Designing a Minibinder for a Four Helix Bundle Protein

How can a small helical protein hold a surface where greasy side chains, charges of both signs and exposed backbone lie side by side? That is the problem posed by our target, a four helix bundle protein from Bacteroidota, at a site made of two terminal loops and their neighboring helices.

The target, possibly one domain of a larger protein: MEERSVIKSFRDLEVYQFSFEAAMQIFQMTRNFPKDEMYSLTSQIVRSSRSVPANISEGWAKRKFEGVFKQHLIHALGSCAETTTWLDFAQACEYLENESFEKNRENYKRIGMMLNKLHKRWQSF

The starting binder, 89 residues long: SSLKHLLKSEKYANKAQELEDIADAYGVDTPEGRYYYEKAWSLLEKAALALLRFAESVPDNASKATMKLFERVQAQIKKSIKRLRKILD

Predicted complex (target, then binder):
């Protein structure tokens, strides 16, 4: 290790923690989707929701290059938008109770807001 | 909420600076100085984490005074980190 770090892990980022938890909620939600969707809507929403924390952690690993970190935050934002699109389809297909849809949609709105705030204001140390 | 994180970050950054000043008085090449520089580093860790919590949660309508404090605290932490890396690494 060539330099000390004051923040030890991407796991210390609340946006990582919350997006991981939100992705787990998506996974549990999809367990009741029709098997017809296993390789379509289910696979797409699980992939996009997991891509959010994955991009955060990858960006963190590359954070000494500020532009690279910020680019991964943008990719995570894209995956948030994609996940909300899949939620809209799940709602339209009537796979979700309204409360489950609203809860998950609010989760991804909050994650997007956190990512935007970090993208706008955070400077790597 | 978010302001509490910023105030906590400022508190830890100021405490770290106090310990840096103590360490300076002993000298960078002394065991006592090294001890206090390490303590200051530990406080910078807490300051950086608190600053991150603020950055993740700050509302769009945060006051100009709050954002000015944020910029000051961020600069203070960056300066201390840069300096202490040279001393400790």
């Amino acid at each position: 290790m060539e330099e000390r770090s004051v923040i030890k892990s991407f796991r210390d980022l609340e946006v990582y923690q919350f997006s991981f938890e939100a992705a787990m909620q998506i996974f549990q939600m999809t367990r009741n989707f029709p098997k017809d969707e296993m390789y379509s809507l289910t696979s797409q929403i699980v992939r996009s929701s997991r891509s959010v924390p994955a991009n955060i952690s990858e960006g963190w690993a590359k954070r000494k290059f500020e532009g690279v970190f910020k680019q991964h935050l943008i990719h995570a934002l894209g995956s948030c938008a994609e996940t909300t699109t899949w939620l809209d389809f799940a709602q339209a297909c009537e796979y979700l109770e309204n409360e489950s849809f609203e809860k998950n949609r609010e989760n991804y709105k909050r994650i997007g807001m956190m990512l935007n705030k970090l993208h706008k204001r955070w400077q790597s140390f | 909420s978010s302001l509490k994180h910023l105030l906590k970050s400022e508190k830890y950054a100021n405490k770290a600076q106090e310990l840096e000043d103590i360490a300076d008085a002993y000298g960078v090449d002394t065991p006592e100085g090294r001890y206090y520089y390490e303590k200051a580093w530990s406080l910078l860790e807490k300051a950086a984490l608190a600053l991150l919590r603020f950055a993740e949660s700050v509302p769009d309508n945060a006051s100009k005074a709050t954002m000015k404090l944020f910029e000051r605290v961020q600069a203070q932490i960056k300066k201390s980190i840069k300096r202490l890396r040279k001393i400790l690494d």

The binder meets the site mainly through its second and third helices. Each round mutates the current lead, initially this starting design. All structures and outcomes here are computed predictions, and real binding may differ.

1. Would we expect W41F to bind less well than the starting design? Yes, weaker binding is predicted. On helix 2, the binder's W41 lies across target R4, S5 and V6. The variant cannot be placed reliably, so we can only infer that the smaller ring covers this loop less well.

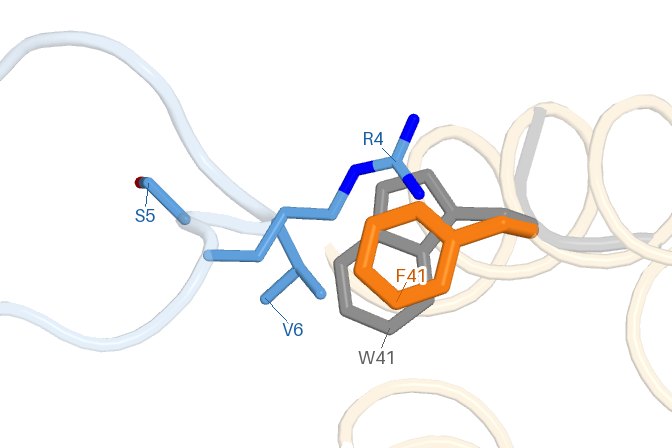
W41F beside target R4, S5 and V6, with the old side chain gray, the new one orange and target residues blue. Here and below, any dashes link polar atoms that lie close in one sampled model; the description keeps to bonds found in a majority of the models.

2. Does E56K make the binder bind better? No, predicted binding is far worse. E56, on helix 2, hydrogen bonds to the backbone of target E14 and V15, despite the nearby negative charge of E14. Reversing the charge sounds attractive, but no dependable complex emerges. Perhaps it matters that lysine cannot accept those hydrogen bonds.

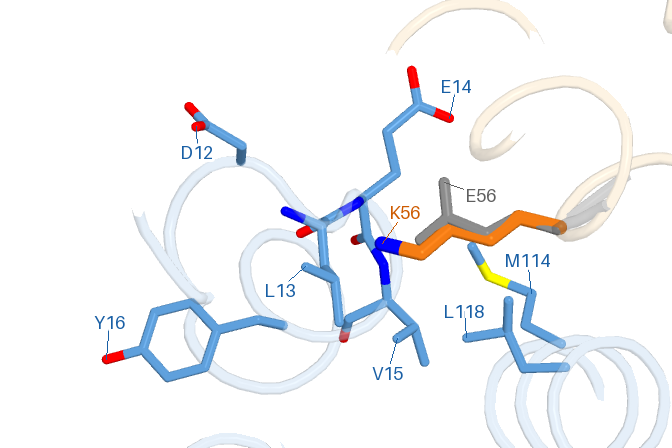
E56K, laid onto the earlier pose, near target L13, E14, V15 and L118.

3. Is binding gained or reduced with A55I? Gained, by a large predicted margin. On helix 2, alanine touches target W122, whereas isoleucine reaches target L118 and R121. The larger, branched hydrocarbon probably fills space against that helix. The binder's Q74 also gains a hydrogen bond to the backbone of target R121, although its A48 leaves target F125. This becomes the current lead.

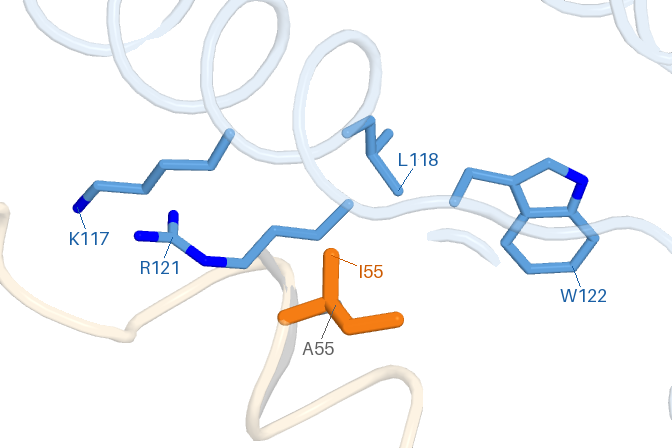
A55I among target K117, L118, R121 and W122.

4. Is binding preserved with E56H? No, it is predicted to fall. Histidine rests against target V15, M114 and L118 but gives up glutamate's hydrogen bonds to the backbone. The binder's R53 also loses its bond to the backbone of target D12. The new packing apparently fails to repay these losses.

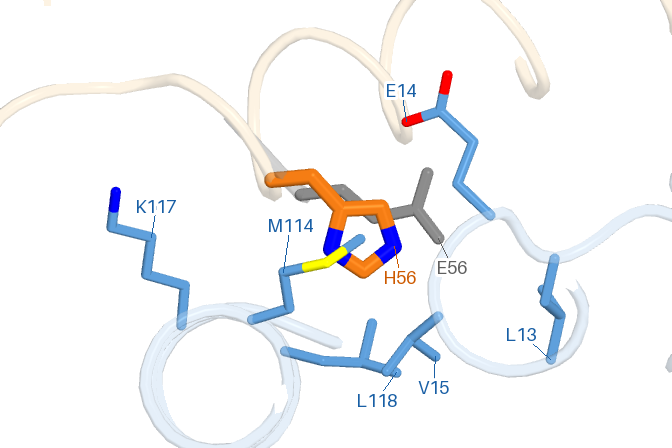
E56H near target E14, V15, M114 and L118.

5. Should we anticipate weaker binding from W41Y/S80Y? Yes, that is the prediction. Tyrosine 41 adds a hydrogen bond to the backbone of target R4 but no longer covers target S5. Position 80, on helix 3, has no steady target contact before or after. Reduced coverage is a plausible cause, though the two mutations are not separated.

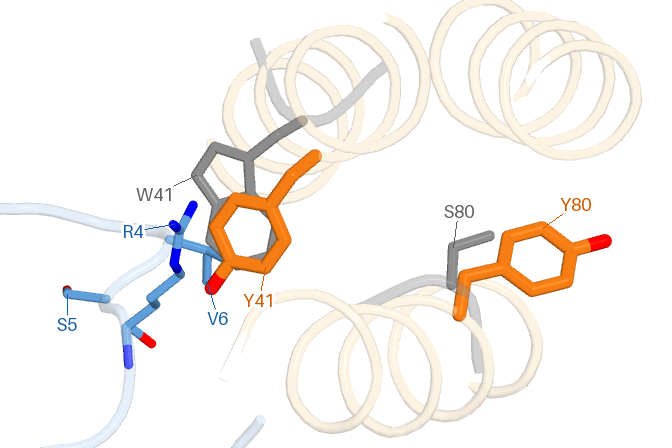
W41Y/S80Y, with target R4, S5 and V6.

6. Does A48S/I81K improve binding? No, computed binding drops sharply, leaving no trustworthy arrangement. In the current lead, A48 on helix 2 meets target V6 and I7, while I81 on helix 3 meets target V6 and F125. A hydroxyl and a charge probably suit this greasy patch poorly, since burying either means stripping away water.

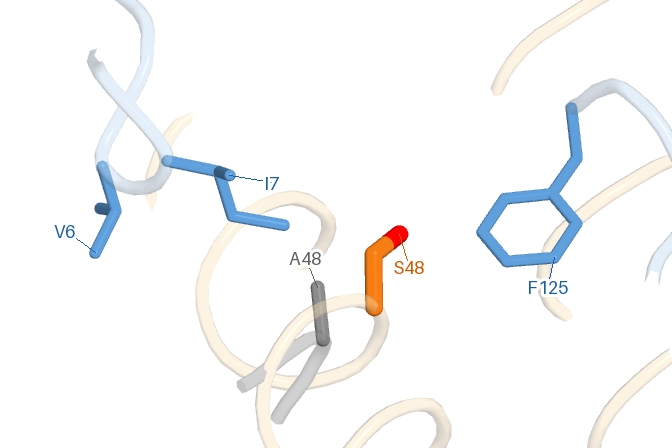
A48S beside target V6, I7 and F125.

7. Do we gain or lose binding with E38W/L44Y? We lose some, in the prediction. On helix 2, position 38 trades a salt bridge with target R4 for packing against it, and position 44 loses its faint touch on target V6. The binder's L88 also leaves target R4. That arginine may prefer a charged partner, but either mutation could be responsible.

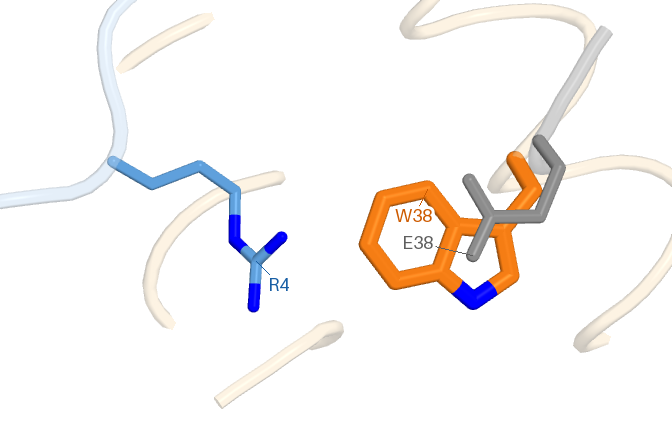
E38W beside target R4.

8. Does binding hold up with Q74I/K78E? No, it is expected to weaken. On helix 3, Q74 and K78 both hydrogen bond to target Q123; Q74 also bonds to the backbone of target R121, and K78 leans on target F125. Their replacements only graze the target, suggesting that these polar links help secure its tail.

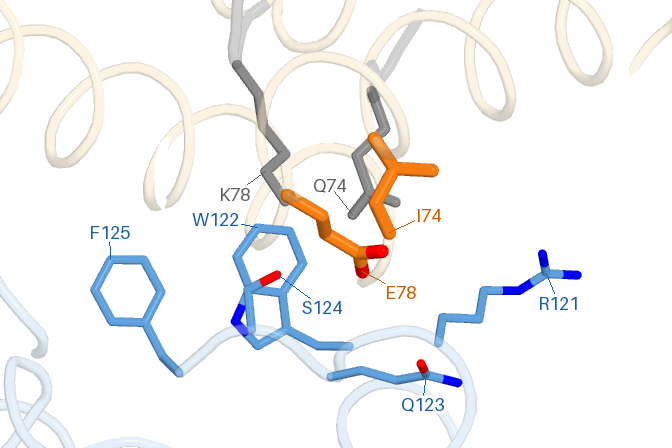
Q74I/K78E along target R121, W122, Q123, S124 and F125.

9. Would we expect L51I/E56Y to bind less well than the current lead? No, better binding is predicted, and both mutations carry forward. Position 51, on helix 2, only brushes target F125 either way. Tyrosine 56 spreads over target E14, V15, M114 and L118, keeps a hydrogen bond to the V15 backbone, and bonds through its own backbone to target K117. It also removes a negative charge beside target E14. Tyrosine therefore looks the likelier contributor, though it is not tested alone.

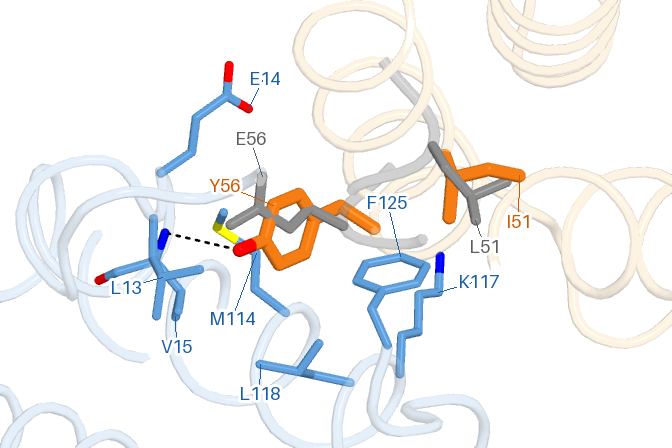
L51I/E56Y with target E14, V15, M114, K117, L118 and F125.

10. Does A48W/L88F give better binding? No, modelled binding is worse. Tryptophan 48 keeps target I7 and F125 but loses V6, while position 88, on helix 3, stays against target R4. The binder's L52, Y56 and I77 all lose some packing, hinting that extra bulk disturbs the surrounding fit.

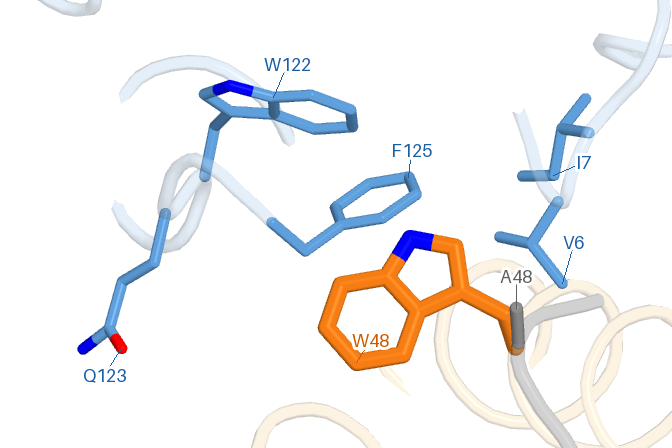
A48W among target V6, I7, W122 and F125.

11. Is binding gained or reduced with E45I/R53Y? Greatly reduced, by prediction. On helix 2, E45 forms a salt bridge with target K8, and R53 forms one with target E14. Neutral replacements can keep neither, which may explain why no reliable complex appears. We cannot say which loss matters more.

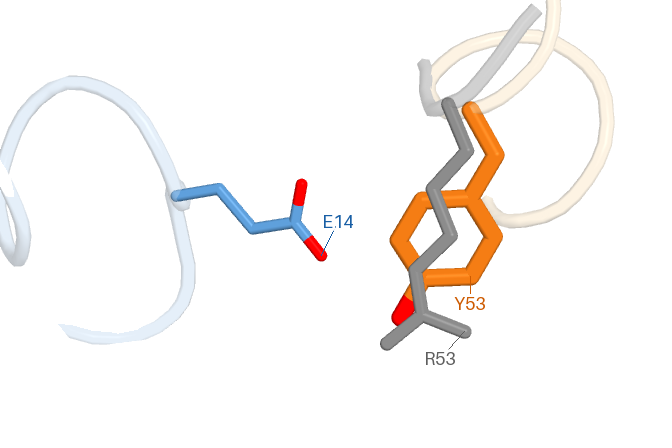
R53Y beside target E14.

12. Is binding preserved with I55Q? No, it is predicted to fall steeply. The binder's I55 nestles against target K117, L118 and R121, whereas the variant's placement is uncertain. Lysine and arginine have long hydrocarbon stems beneath their charges, so this spot probably welcomes a nonpolar side chain more than an amide.

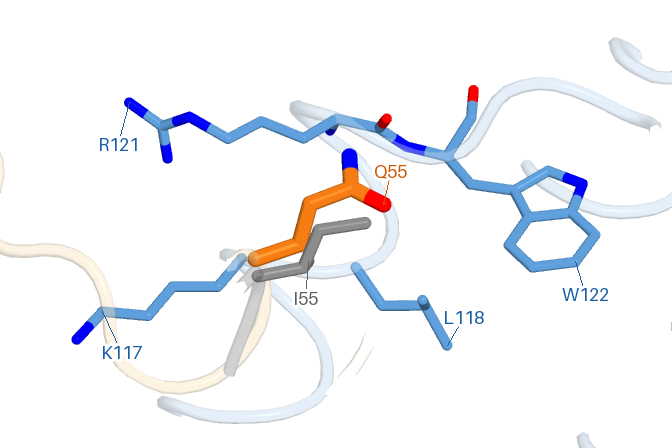
I55Q, laid onto the earlier pose, near target K117, L118, R121 and W122.

13. Should we anticipate poorer binding from Y56M/K78M? Yes, a decline is predicted. Methionine 56 retains target V15 and M114 but loses E14, L118 and the hydrogen bonds. Methionine 78 lies against target Q123 and F125 without lysine's bond to Q123. Packing alone seems a poor substitute at one or both positions.

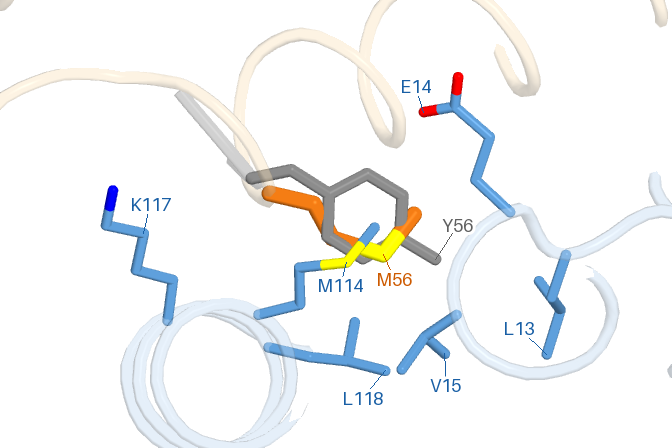
Y56M near target E14, V15, M114 and L118.

14. Does K78W strengthen binding? No, computed binding weakens. Tryptophan still meets target F125, but the hydrogen bond to target Q123 disappears, as does the contact between the binder's I77 and target F125. This single mutation suggests that lysine's slender stem and polar tip fit better than a broad ring.

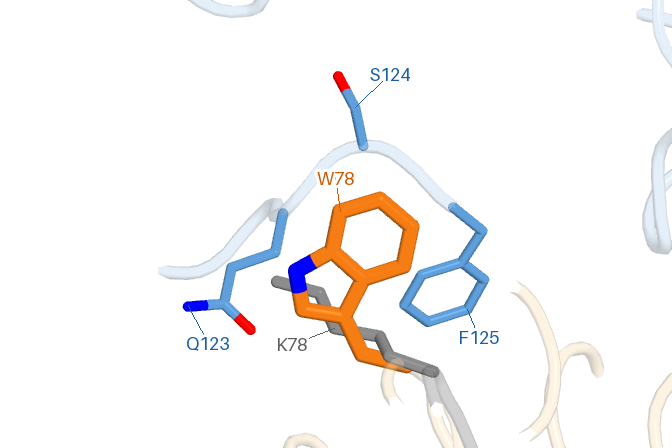
K78W beside target Q123, S124 and F125.

15. Does binding rise or fall with Y56Q/P59D? It is predicted to fall. Glutamine 56 hydrogen bonds to the backbone of target E14 and V15 but no longer reaches M114 or L118. Position 59, in a binder loop, makes no lasting target contact either way. Hydrogen bonds without the ring's packing may be insufficient, although replacing proline could also loosen the loop.

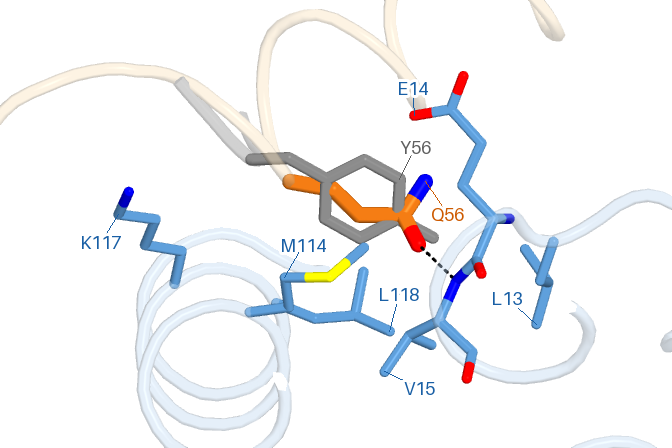
Y56Q near target E14, V15, M114 and L118.

16. Is binding maintained with W41E/I55Q? No, predicted binding is much weaker, with no credible placement. The mutations put polar groups where W41 covers target R4, S5 and V6 and where I55 meets the target helix. I55Q alone causes a large drop in round 12, so we learn little about W41E itself.

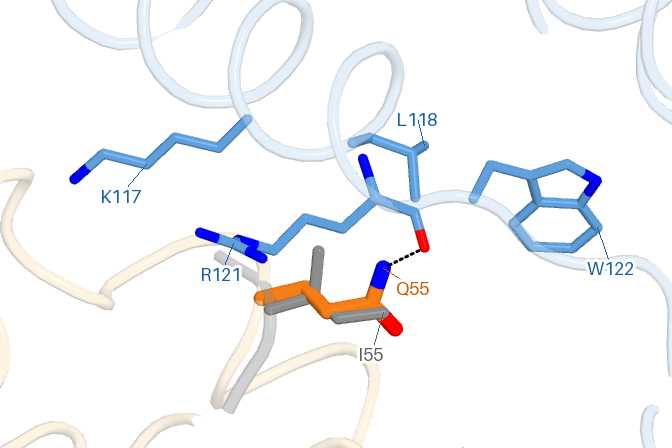
I55Q among target K117, L118, R121 and W122.

17. Would we expect E45Q/L52F to bind less well? Yes, weaker binding is anticipated. On helix 2, leucine 52 touches target I7 and W122, and phenylalanine adds target L13, W60 and L118. Meanwhile, position 45 exchanges its salt bridge with target K8 for a hydrogen bond to the backbone of target V6, and the binder's A48 leaves V6. The lost charge pair, or crowding, may outweigh the added contacts.

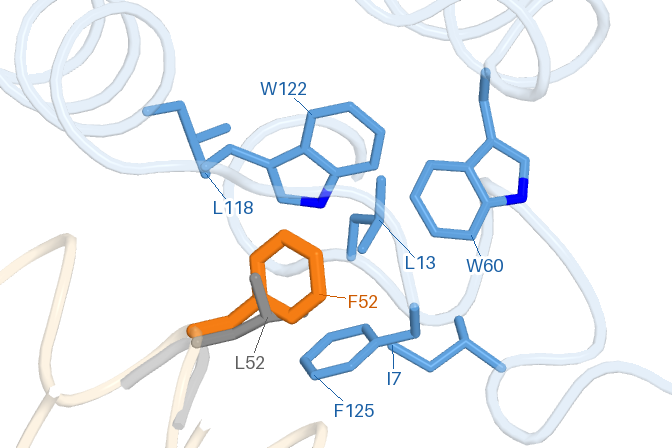
L52F among target I7, L13, W60, L118 and W122.

18. Does L52V/M67L make the binder bind better? Yes, predicted binding improves, and this becomes the current lead. Valine 52 only skims target I7, L13, L118 and W122, and position 67, on helix 3, eases away from target R121. Elsewhere, the binder's L49 gains target I7, and its Y56 bonds to the backbone of target E14. Neighbors may settle more comfortably, but the contacts do not clearly explain the gain.

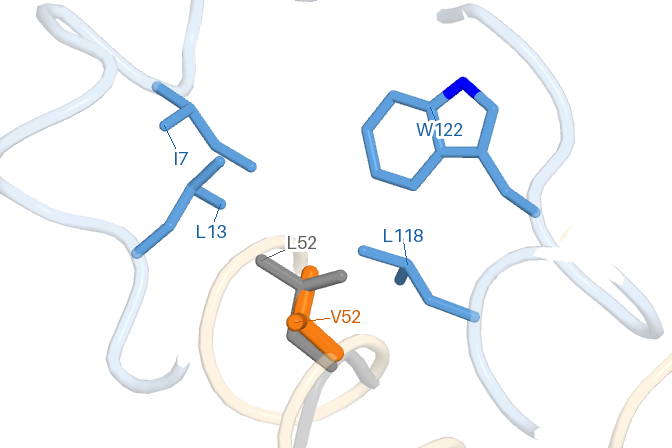
L52V among target I7, L13, L118 and W122.

19. Is binding gained or reduced with I81Q? Sharply reduced, in the prediction. Isoleucine 81 sits against target V6 and F125, whereas glutamine scarcely reaches target R63 and F125. The whole binder shifts, its E38 and W41 losing their hold on target R4. A nonpolar side chain here probably helps keep the partners aligned.

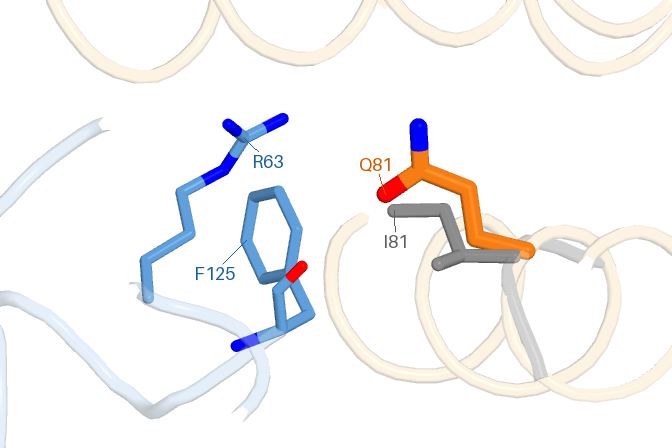
I81Q, with the old binder laid onto the new pose, near target R63 and F125.

The best design overall comes from round 18. It carries L51I/L52V/A55I/E56Y/M67L and is predicted to bind far better than the start, with a confidently modelled interface.

Its sequence: SSLKHLLKSEKYANKAQELEDIADAYGVDTPEGRYYYEKAWSLLEKAALAIVRFIYSVPDNASKATLKLFERVQAQIKKSIKRLRKILD

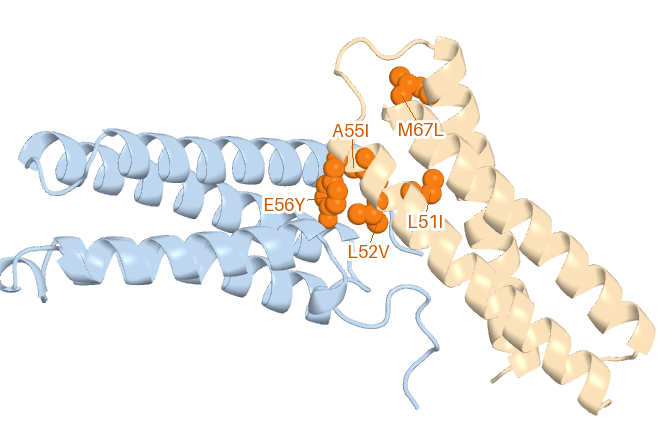
The final complex, with the target pale blue, the binder pale orange and side chains that differ from the start as orange spheres.

So what does this target want from a binder? The predictions favor a closely fitted nonpolar center: I55 against target K117, L118 and R121, I81 against target V6 and F125, and a small A48 beside them. They favor aromatic rings on either side, with W41 covering target R4 through V6, and Y56 combining broad packing with hydrogen bonds to the backbone of target E14 and V15.

Around that center, the favored designs keep polar partners: E38 and D89 for target R4, E45 for target K8, R53 for target E14, R85 for target E3, and Q74 and K78 for target Q123. Of these, only K78 is tested alone, and the roles of R85 and D89 rest on modelled contacts only.

The predictions argue against glutamine at binder positions 55 and 81, lysine or histidine at 56, a smaller ring at 41 and tryptophan at 78. With less certainty, because those mutations come in pairs, they also discourage giving up salt bridges or placing large rings at 48 and 52.